Minibinder design against a Thanatephorus cucumeris DRBM domain-containing protein

A leucine on an exposed strand stood at the centre of the target site, offering a binder both a greasy side chain and a backbone to pair with. The target was a DRBM domain-containing protein from Thanatephorus cucumeris, and the binder a 67-residue miniprotein. All structures and changes in binding described here were computed, not measured.

Target sequence: MVYKTTPGVRRKLHNRYLFHSIELTHPLAQFLSSPSMPSPYKFEDPSDKSYSAQLQECSERHKFVLEQRLITRPENGRDVHKFYFIIDGIPYTQHTATSTSTVKEAKNEAAGFIINSGILKKFTG

Starting binder sequence: LSRSLRRLARLFRRYLNSDDSSRIRREIRRIYRRASPRDRRMFISFMRYIAREEGFKGLTFELFPDQ

A model of the two together, with the target as the first chain:
Amino acid sequence: MVYKTTPGVRRKLHNRYLFHSIELTHPLAQFLSSPSMPSPYKFEDPSDKSYSAQLQECSERHKFVLEQRLITRPENGRDVHKFYFIIDGIPYTQHTATSTSTVKEAKNEAAGFIINSGILKKFTG
Amino acid sequence: LSRSLRRLARLFRRYLNSDDSSRIRREIRRIYRRASPRDRRMFISFMRYIAREEGFKGLTFELFPDQ
Repeated sequence: MVYKTTPGVRRKLHNRYLFHSIELTHPLAQFLSSPSMPSPYKFEDPSDKSYSAQLQECSERHKFVLEQRLITRPENGRDVHKFYFIIDGIPYTQHTATSTSTVKEAKNEAAGFIINSGILKKFTG
Repeated sequence: LSRSLRRLARLFRRYLNSDDSSRIRREIRRIYRRASPRDRRMFISFMRYIAREEGFKGLTFELFPDQ
């Protein structure tokens, strides 16, 4: 059954010939195998992906710690939600969302403030 | 205790997603106030776990200001 491996070896070479089929011992293959840093996160239209989802993905790509604070107070018989992010231990209370709707809506609005403020530039490049 | 935790989980998930959160928060408060101090700490821990499952990783919250 030794010869049966020859077709598989050729298919391996086909798949790796473009990128990984050149053994990683070749200097050029090393340049093609991986970047040294993550590419900057590209923010999209919030109708395609919510601000809060984008902020979470950005934090995962660029390795910053993202924490969240919710303060709910009753006002005139309706809850008012205040929401802000804490990024690498720094509370961004100047970007507090205030919502009488849902907690998720408050979070999404606060994420939009963070994304649109430009403060993430120091994390993303 | 397990009945209270199951009810708390349902209420808190709805609280995070409801535009009529005031009624739900009052019911969560009622469950919380009837609990022992030990059970209250457990309820807060459990609600943080639920928040994480709902996409609020690392959430801290204040639902019952003073009192």

That leucine was the target's Leu70. In the starting model, binder residues 58 to 62 ran alongside it, making backbone hydrogen bonds with the target's Gln68, Leu70 and Thr72. The binder's Tyr15, Leu16 and Phe56 gathered around the target's Val103, on a neighbouring helix, while its second helix met the target's Asp79 and His81. Each step mutated the working design, meaning the best binder up to that point.

Step 1 changed aspartate 19 to glycine, and the complex was predicted to form far less readily. In the loop between the binder's first two helices, Asp19 had rested on the target's Ser101 and made a backbone hydrogen bond to Arg78. The variant could not be placed reliably on the target. Losing the carboxylate may have unsettled this turn.

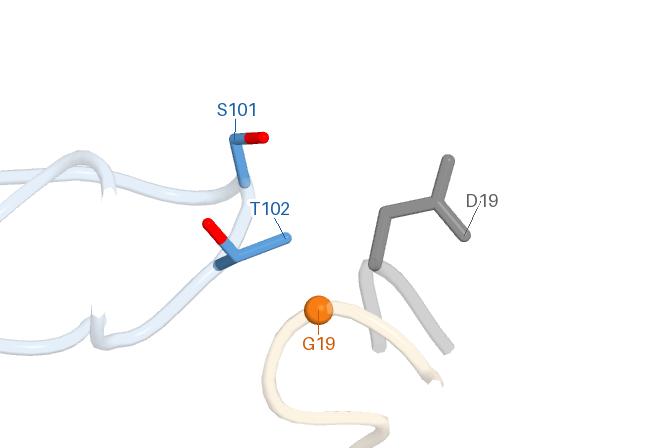
Aspartate 19 to glycine, overlaid on the earlier pose, with the old residue gray, the new one orange and the target's Ser101 and Thr102 blue. In every panel, a dashed line is a polar contact in that particular model; the text goes by what most predictions agree on, which may be fewer bonds.

Step 2 combined tyrosine 15 to serine with phenylalanine 61 to tyrosine, and the binder was likely much looser than the working design. Tyr15, in the first helix, had covered the target's Leu70, His81 and Val103 and hydrogen-bonded to Thr72. Phe61, on the binder's strand, had also leaned on Leu70. No dependable pose remained. Serine would leave a gap and tyrosine would add a hydroxyl near a nonpolar patch, but their effects could not be separated.

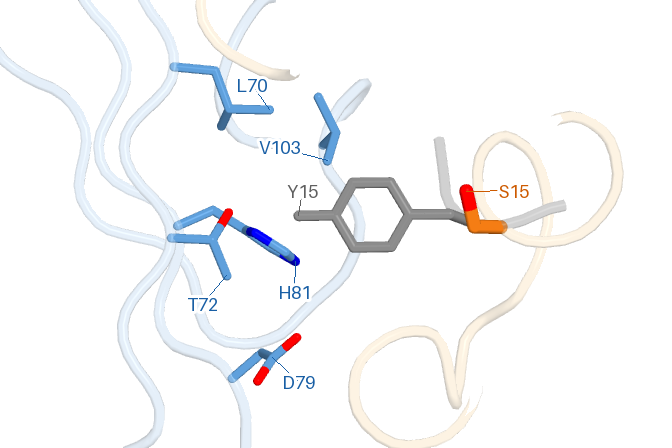
Tyrosine 15 to serine, overlaid near the target's Leu70, Thr72, His81 and Val103.

With glycine 58 to lysine in step 3, the binder was predicted to underperform the working design badly. Gly58, just before the binder's strand, had paired its backbone with the target's Gln68, and the variant's placement was uncertain. A long, positive side chain may have been awkward so near the target's Arg69.

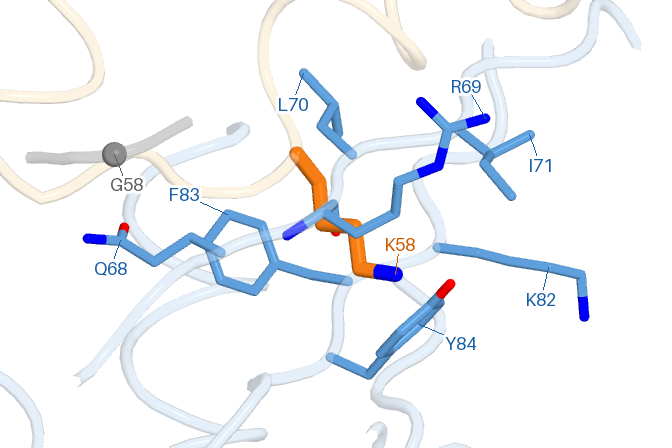
Glycine 58 to lysine, overlaid near the target's Gln68, Arg69 and Phe83.

For step 4, arginine 25 to histidine, the computed outcome was a large loss. Arg25 had reached from the second helix to form a salt bridge with the target's Asp79. Histidine, shorter and mostly neutral, probably could not replace it, and no convincing complex emerged.

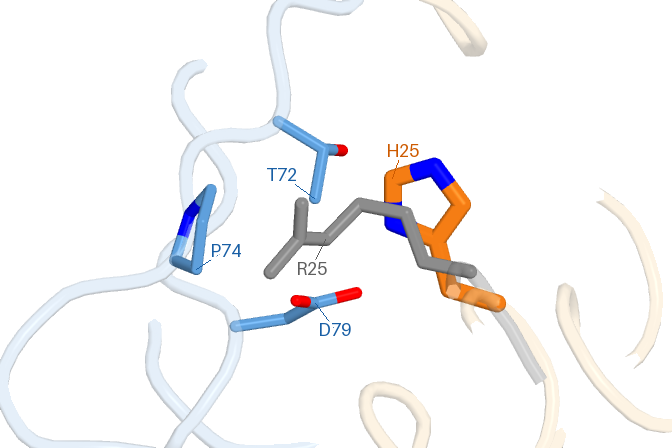
Arginine 25 to histidine, with the target's Thr72, Pro74 and Asp79.

Step 5 changed leucine 1 to methionine, and the complex was expected to form much less readily. The variant lacked a reliable pose, although this terminal residue had made no lasting contact with the target. The contacts did not explain the result.

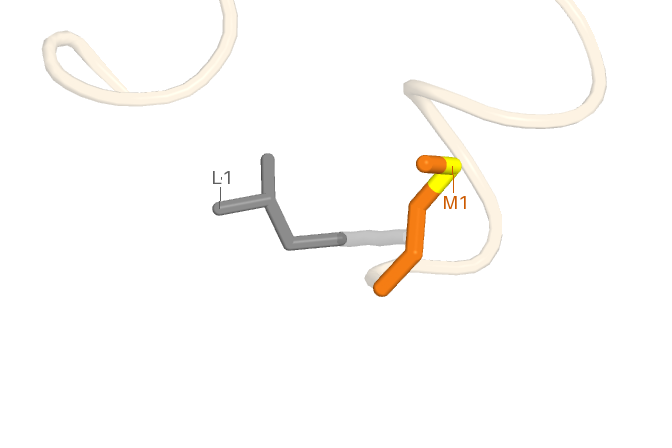
Leucine 1 to methionine, overlaid, with no target residue close enough to draw.

Step 6 paired phenylalanine 61 to leucine with glutamate 62 to arginine, leaving the binder likely far looser. On the binder's strand, Phe61 had covered the target's Leu70, while Glu62 had formed salt bridges with Arg69 and Arg73 and backbone bonds with Leu70 and Thr72. The model no longer settled on a pose. Charge repulsion was a plausible cause, but the smaller side chain at 61 could also have contributed.

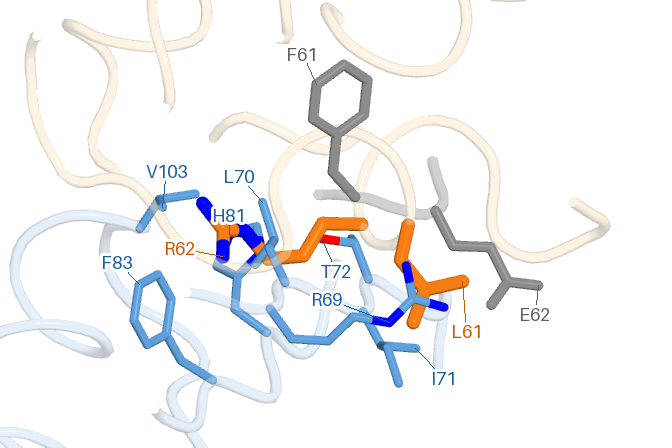
Glutamate 62 to arginine and phenylalanine 61 to leucine, overlaid near the target's Arg69, Leu70 and Thr72.

With aspartate 19 to asparagine in step 7, the modelled binder fell far short of the working design. No trustworthy pose replaced the contacts with the target's Arg78 and Ser101. Asparagine keeps roughly the shape of aspartate, so this result and the glycine one suggested that the charged group itself mattered.

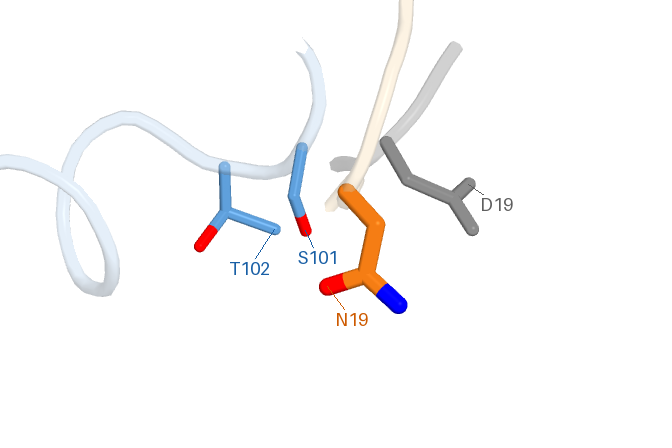
Aspartate 19 to asparagine, overlaid near the target's Ser101 and Thr102.

The predicted outcome of step 8, leucine 16 to histidine, was a heavy loss. Leu16, in the first helix, had lain against the target's Val103, and the variant could not be docked with confidence. A polar ring was presumably a poor partner for valine.

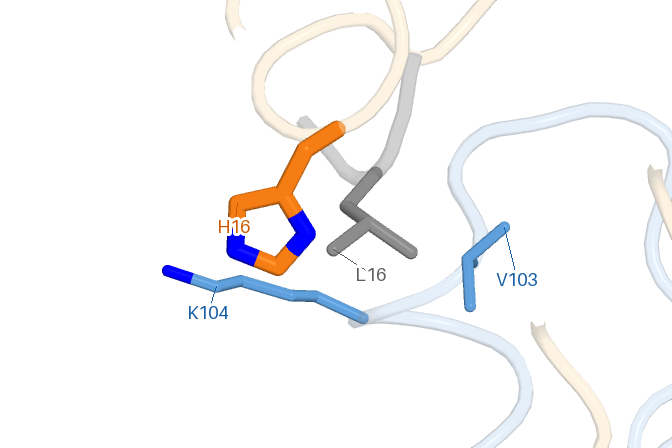
Leucine 16 to histidine, overlaid near the target's Val103 and Lys104.

Step 9 changed tyrosine 32 to tryptophan, and the complex was predicted to form more readily. Neither residue at this second-helix position held a steady contact with the target, but the binder's Tyr15 and Arg25 both gained packing against the target's Thr72. The larger ring may have acted indirectly, by adjusting how the binder's helices sat. Trp32 entered the working design.

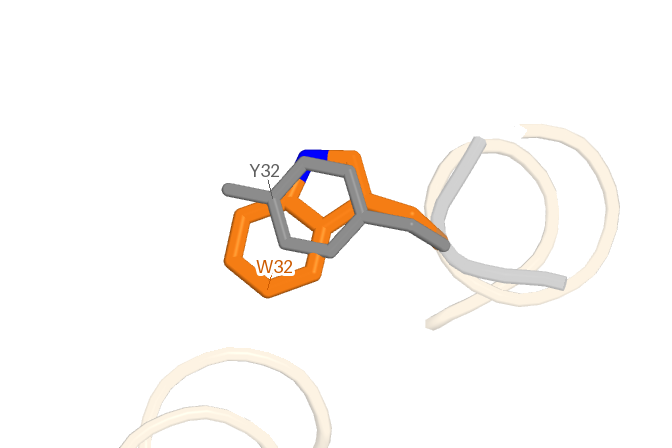
Tyrosine 32 to tryptophan, with no target residue close enough to draw.

After step 10, isoleucine 50 to valine, the binder was likely much looser than the new working design. Ile50, in the third helix, had no persistent target contact, yet the variant had no secure pose. Poorer packing within the binder was possible, but the interface offered no explanation.

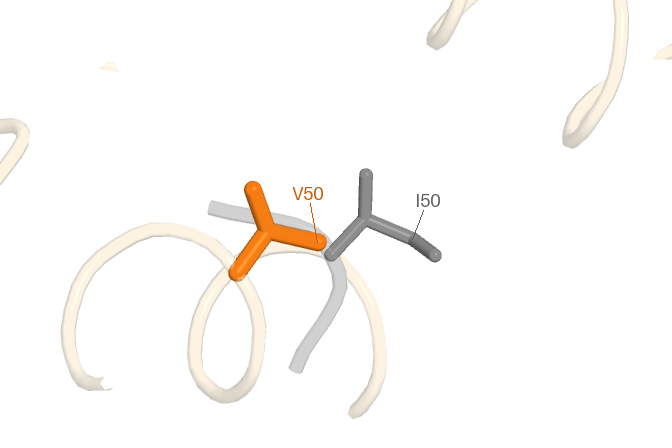
Isoleucine 50 to valine, overlaid, with no target residue in range.

With phenylalanine 56 to glutamate and proline 65 to tyrosine in step 11, the binder was predicted to perform far worse. Both were loop positions: Phe56 had nestled among the target's Phe83, Val103, Lys104 and Lys107, and Pro65 had rested on Arg73. The pose became unreliable. Putting a charge into that largely nonpolar pocket looked costly, although neither mutation was tested alone.

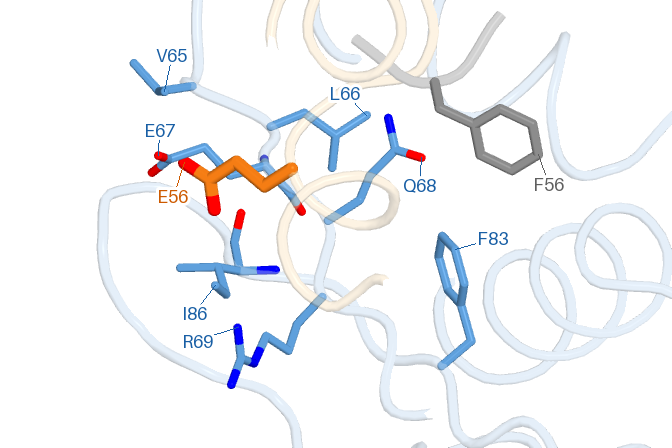
Phenylalanine 56 to glutamate, overlaid near the target's Leu66, Gln68 and Phe83.

For step 12, glycine 58 to asparagine, the computed outcome was a large loss. Gly58 had been making its backbone bond to the target's Gln68, and the variant gave no clear pose in which to judge the new side chain. As with lysine, the loop in this design may have accommodated the replacement poorly.

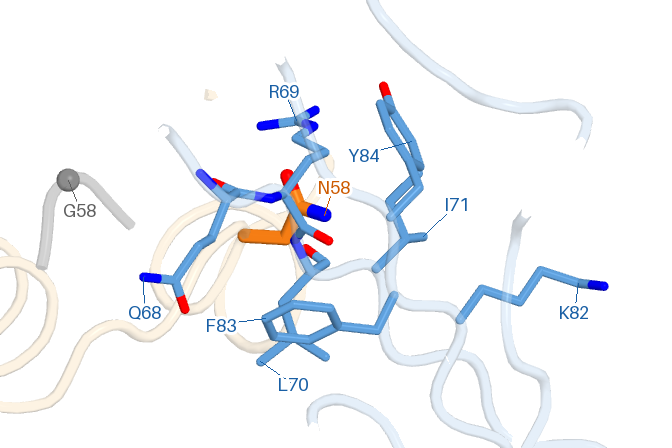
Glycine 58 to asparagine, overlaid near the target's Gln68, Arg69 and Phe83.

Step 13 changed threonine 60 to tyrosine, and the complex was expected to form far less readily. Thr60 had paired its backbone with the target's Gln68 and Leu70 and hydrogen-bonded to Arg69. The variant's position was unresolved. Threonine is branched near the backbone and suits strands, and a bulky ring may not have preserved its fit beside Arg69.

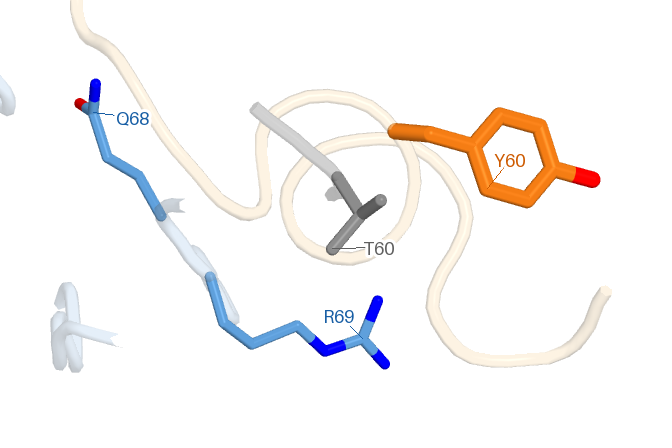
Threonine 60 to tyrosine, overlaid near the target's Gln68 and Arg69.

Step 14 repeated aspartate 19 to glycine, now with Trp32 present, and the binder was likely much looser. In this working design Asp19 had only leaned on the target's Ser101, yet replacing it again left no credible pose. Its value therefore seemed to go beyond the Arg78 bond, perhaps to shaping the binder's loop.

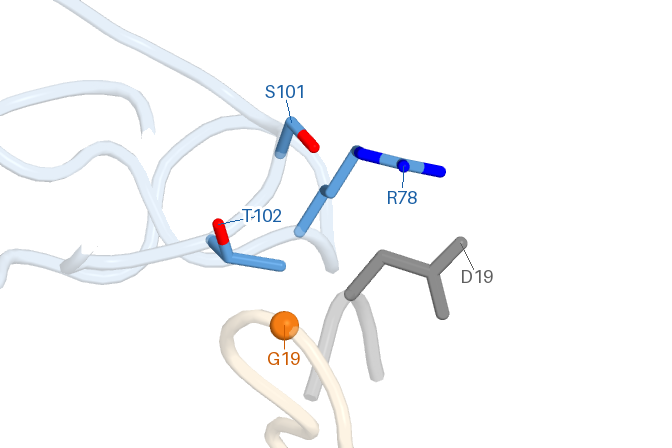
Aspartate 19 to glycine, overlaid near the target's Arg78, Ser101 and Thr102.

With leucine 63 to methionine in step 15, the modelled binder underperformed by a wide margin. Leu63, just past the binder's strand, had only grazed the target's Thr72, and the variant found no firm placement. So slight a contact did not account for the loss.

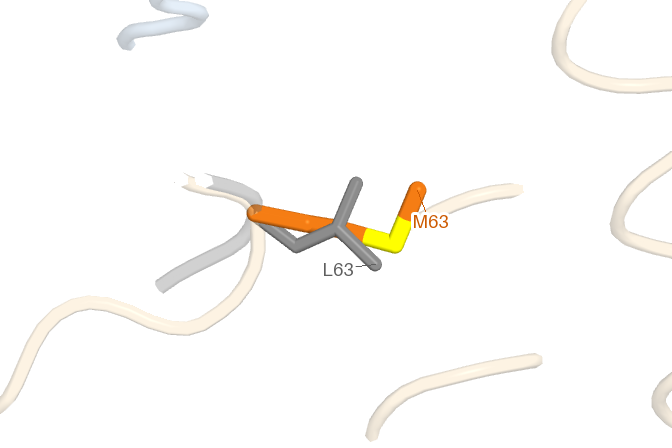
Leucine 63 to methionine, with no target residue close enough to draw.

The predicted outcome of step 16, glycine 58 to asparagine with leucine 63 to isoleucine, was a gain. Asn58 kept the backbone pairing with the target's Gln68, added a hydrogen bond to the backbone of Leu66 and lay against Glu67. Ile63 sat properly on the Thr72 that leucine had only brushed. The binder's Glu62 regained its salt bridge with Arg73, and Pro65 shifted from Arg73 to Pro74, while the binder's Tyr15 lost its packing on Thr72 and Ser22 its backbone bond to Asp79.

Since Asn58 alone had fared badly, isoleucine made the difference between those two variants, perhaps because its branched side chain steadied the end of the strand. It was never tested without Asn58. Both mutations were carried forward.

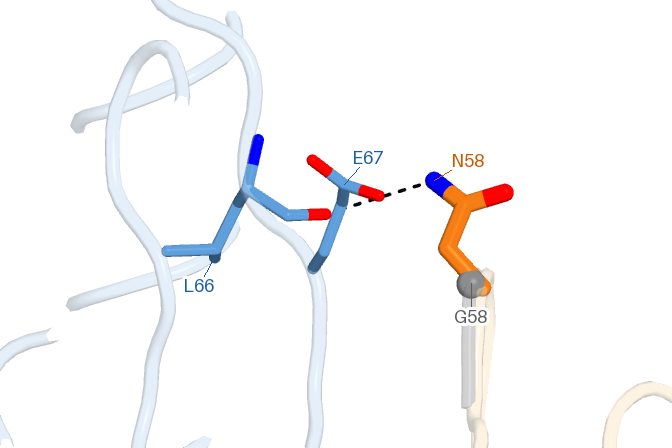
Glycine 58 to asparagine, with the target's Leu66 and Glu67.

Step 17 changed phenylalanine 61 to methionine, and the complex was predicted to form much less readily. Phe61 had been pressed against the target's Leu70, and the variant had no dependable pose. Methionine is nonpolar too, so the ring's rigid, flat shape probably mattered, in keeping with the earlier paired mutations that altered it.

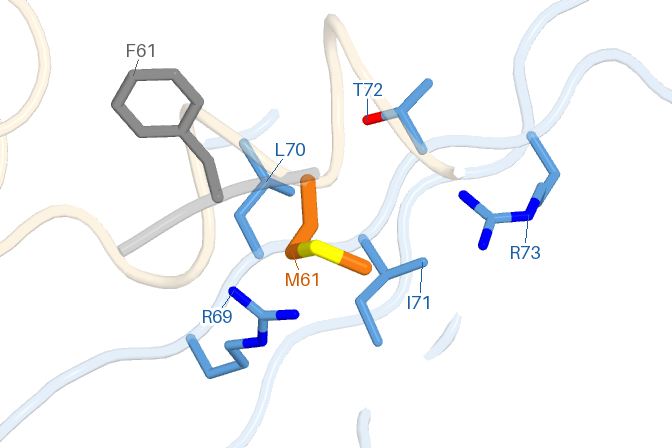
Phenylalanine 61 to methionine, overlaid near the target's Arg69, Leu70 and Thr72.

After step 18, tyrosine 15 to phenylalanine, the binder was likely tighter than the working design. The ring stayed on the target's Leu70, His81 and Val103 and exchanged its hydrogen bond to Thr72 for nonpolar contact. The binder's Asp19 recovered its backbone bond to Arg78, and Arg25 gained contact with Pro74. The site apparently valued the ring, which serine had lacked, and buried it more comfortably without a hydroxyl. Phe15 was kept.

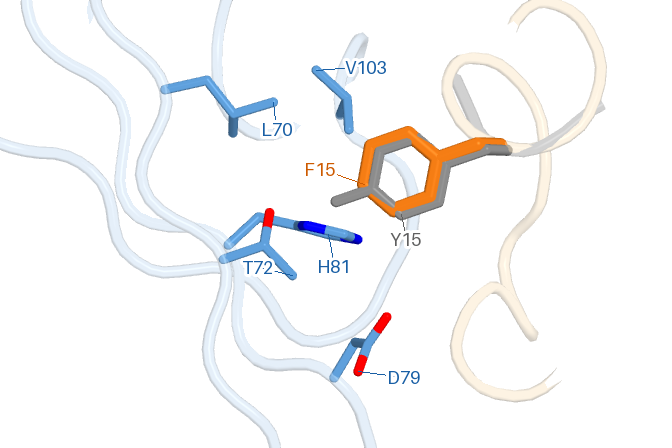
Tyrosine 15 to phenylalanine, with the target's Leu70, Thr72, His81 and Val103.

With serine 22 to aspartate in step 19, the binder was predicted to roughly match the working design. This second-helix position had regained its backbone hydrogen bond to the target's Asp79, and aspartate kept it while bringing a like charge close by. The bond presumably depended little on the side chain, and any repulsion had little net effect. Ser22 was retained.

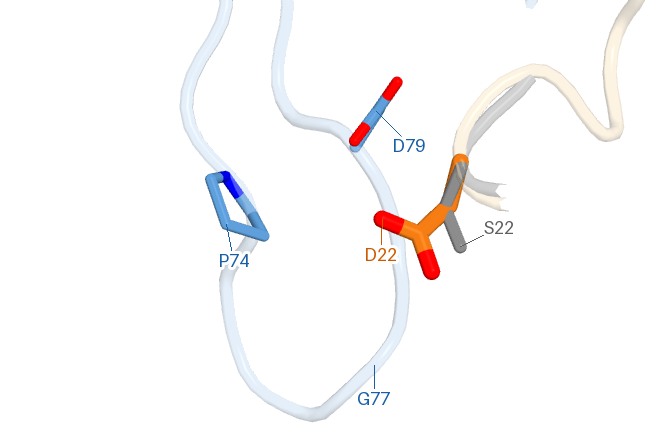
Serine 22 to aspartate, with the target's Pro74, Gly77 and Asp79.

The best design overall came from step 18 and carried tyrosine 15 to phenylalanine, tyrosine 32 to tryptophan, glycine 58 to asparagine and leucine 63 to isoleucine. It was predicted to bind far better than the starting design, with a confidently modelled interface.

Final binder sequence: LSRSLRRLARLFRRFLNSDDSSRIRREIRRIWRRASPRDRRMFISFMRYIAREEGFKNLTFEIFPDQ

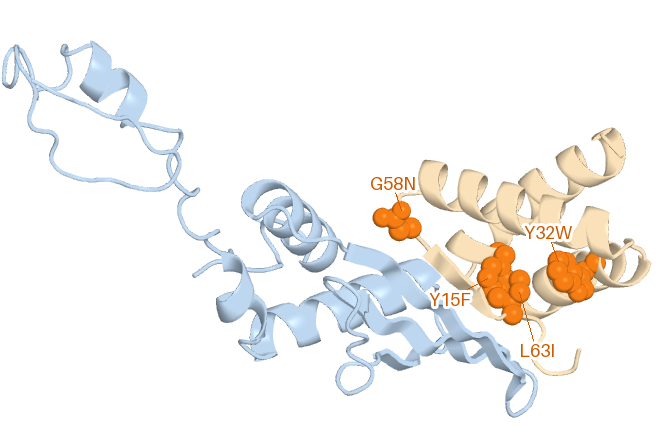
The final complex, with the target pale blue, the binder pale orange and the side chains that differ from the start as orange spheres.

The predictions favored a binder that paired its strand with the target's Gln68, Leu70 and Thr72 and covered the adjacent nonpolar surface. That meant phenylalanine at binder positions 15 and 61 over Leu70, leucine at 16 against Val103, and threonine at 60 within the strand. Phe56 filled the pocket by the target's Phe83, and Glu62 complemented Arg69, though each was only changed alongside another mutation. At the edges, the models preferred Arg25 opposite the target's Asp79, Asp19 in the loop by Ser101, and Asn58 together with Ile63. Away from the interface, they favored tryptophan at 32.

They disfavored removing the charge at 19 or 25, placing a polar ring at 16, adding bulk at 60, giving up the ring at 61, and replacing Gly58 on its own. Aspartate at 22 offered nothing. Even mild mutations at 1, 50 and 63 were predicted to be very costly, so having little contact with the target did not make a position safe to change.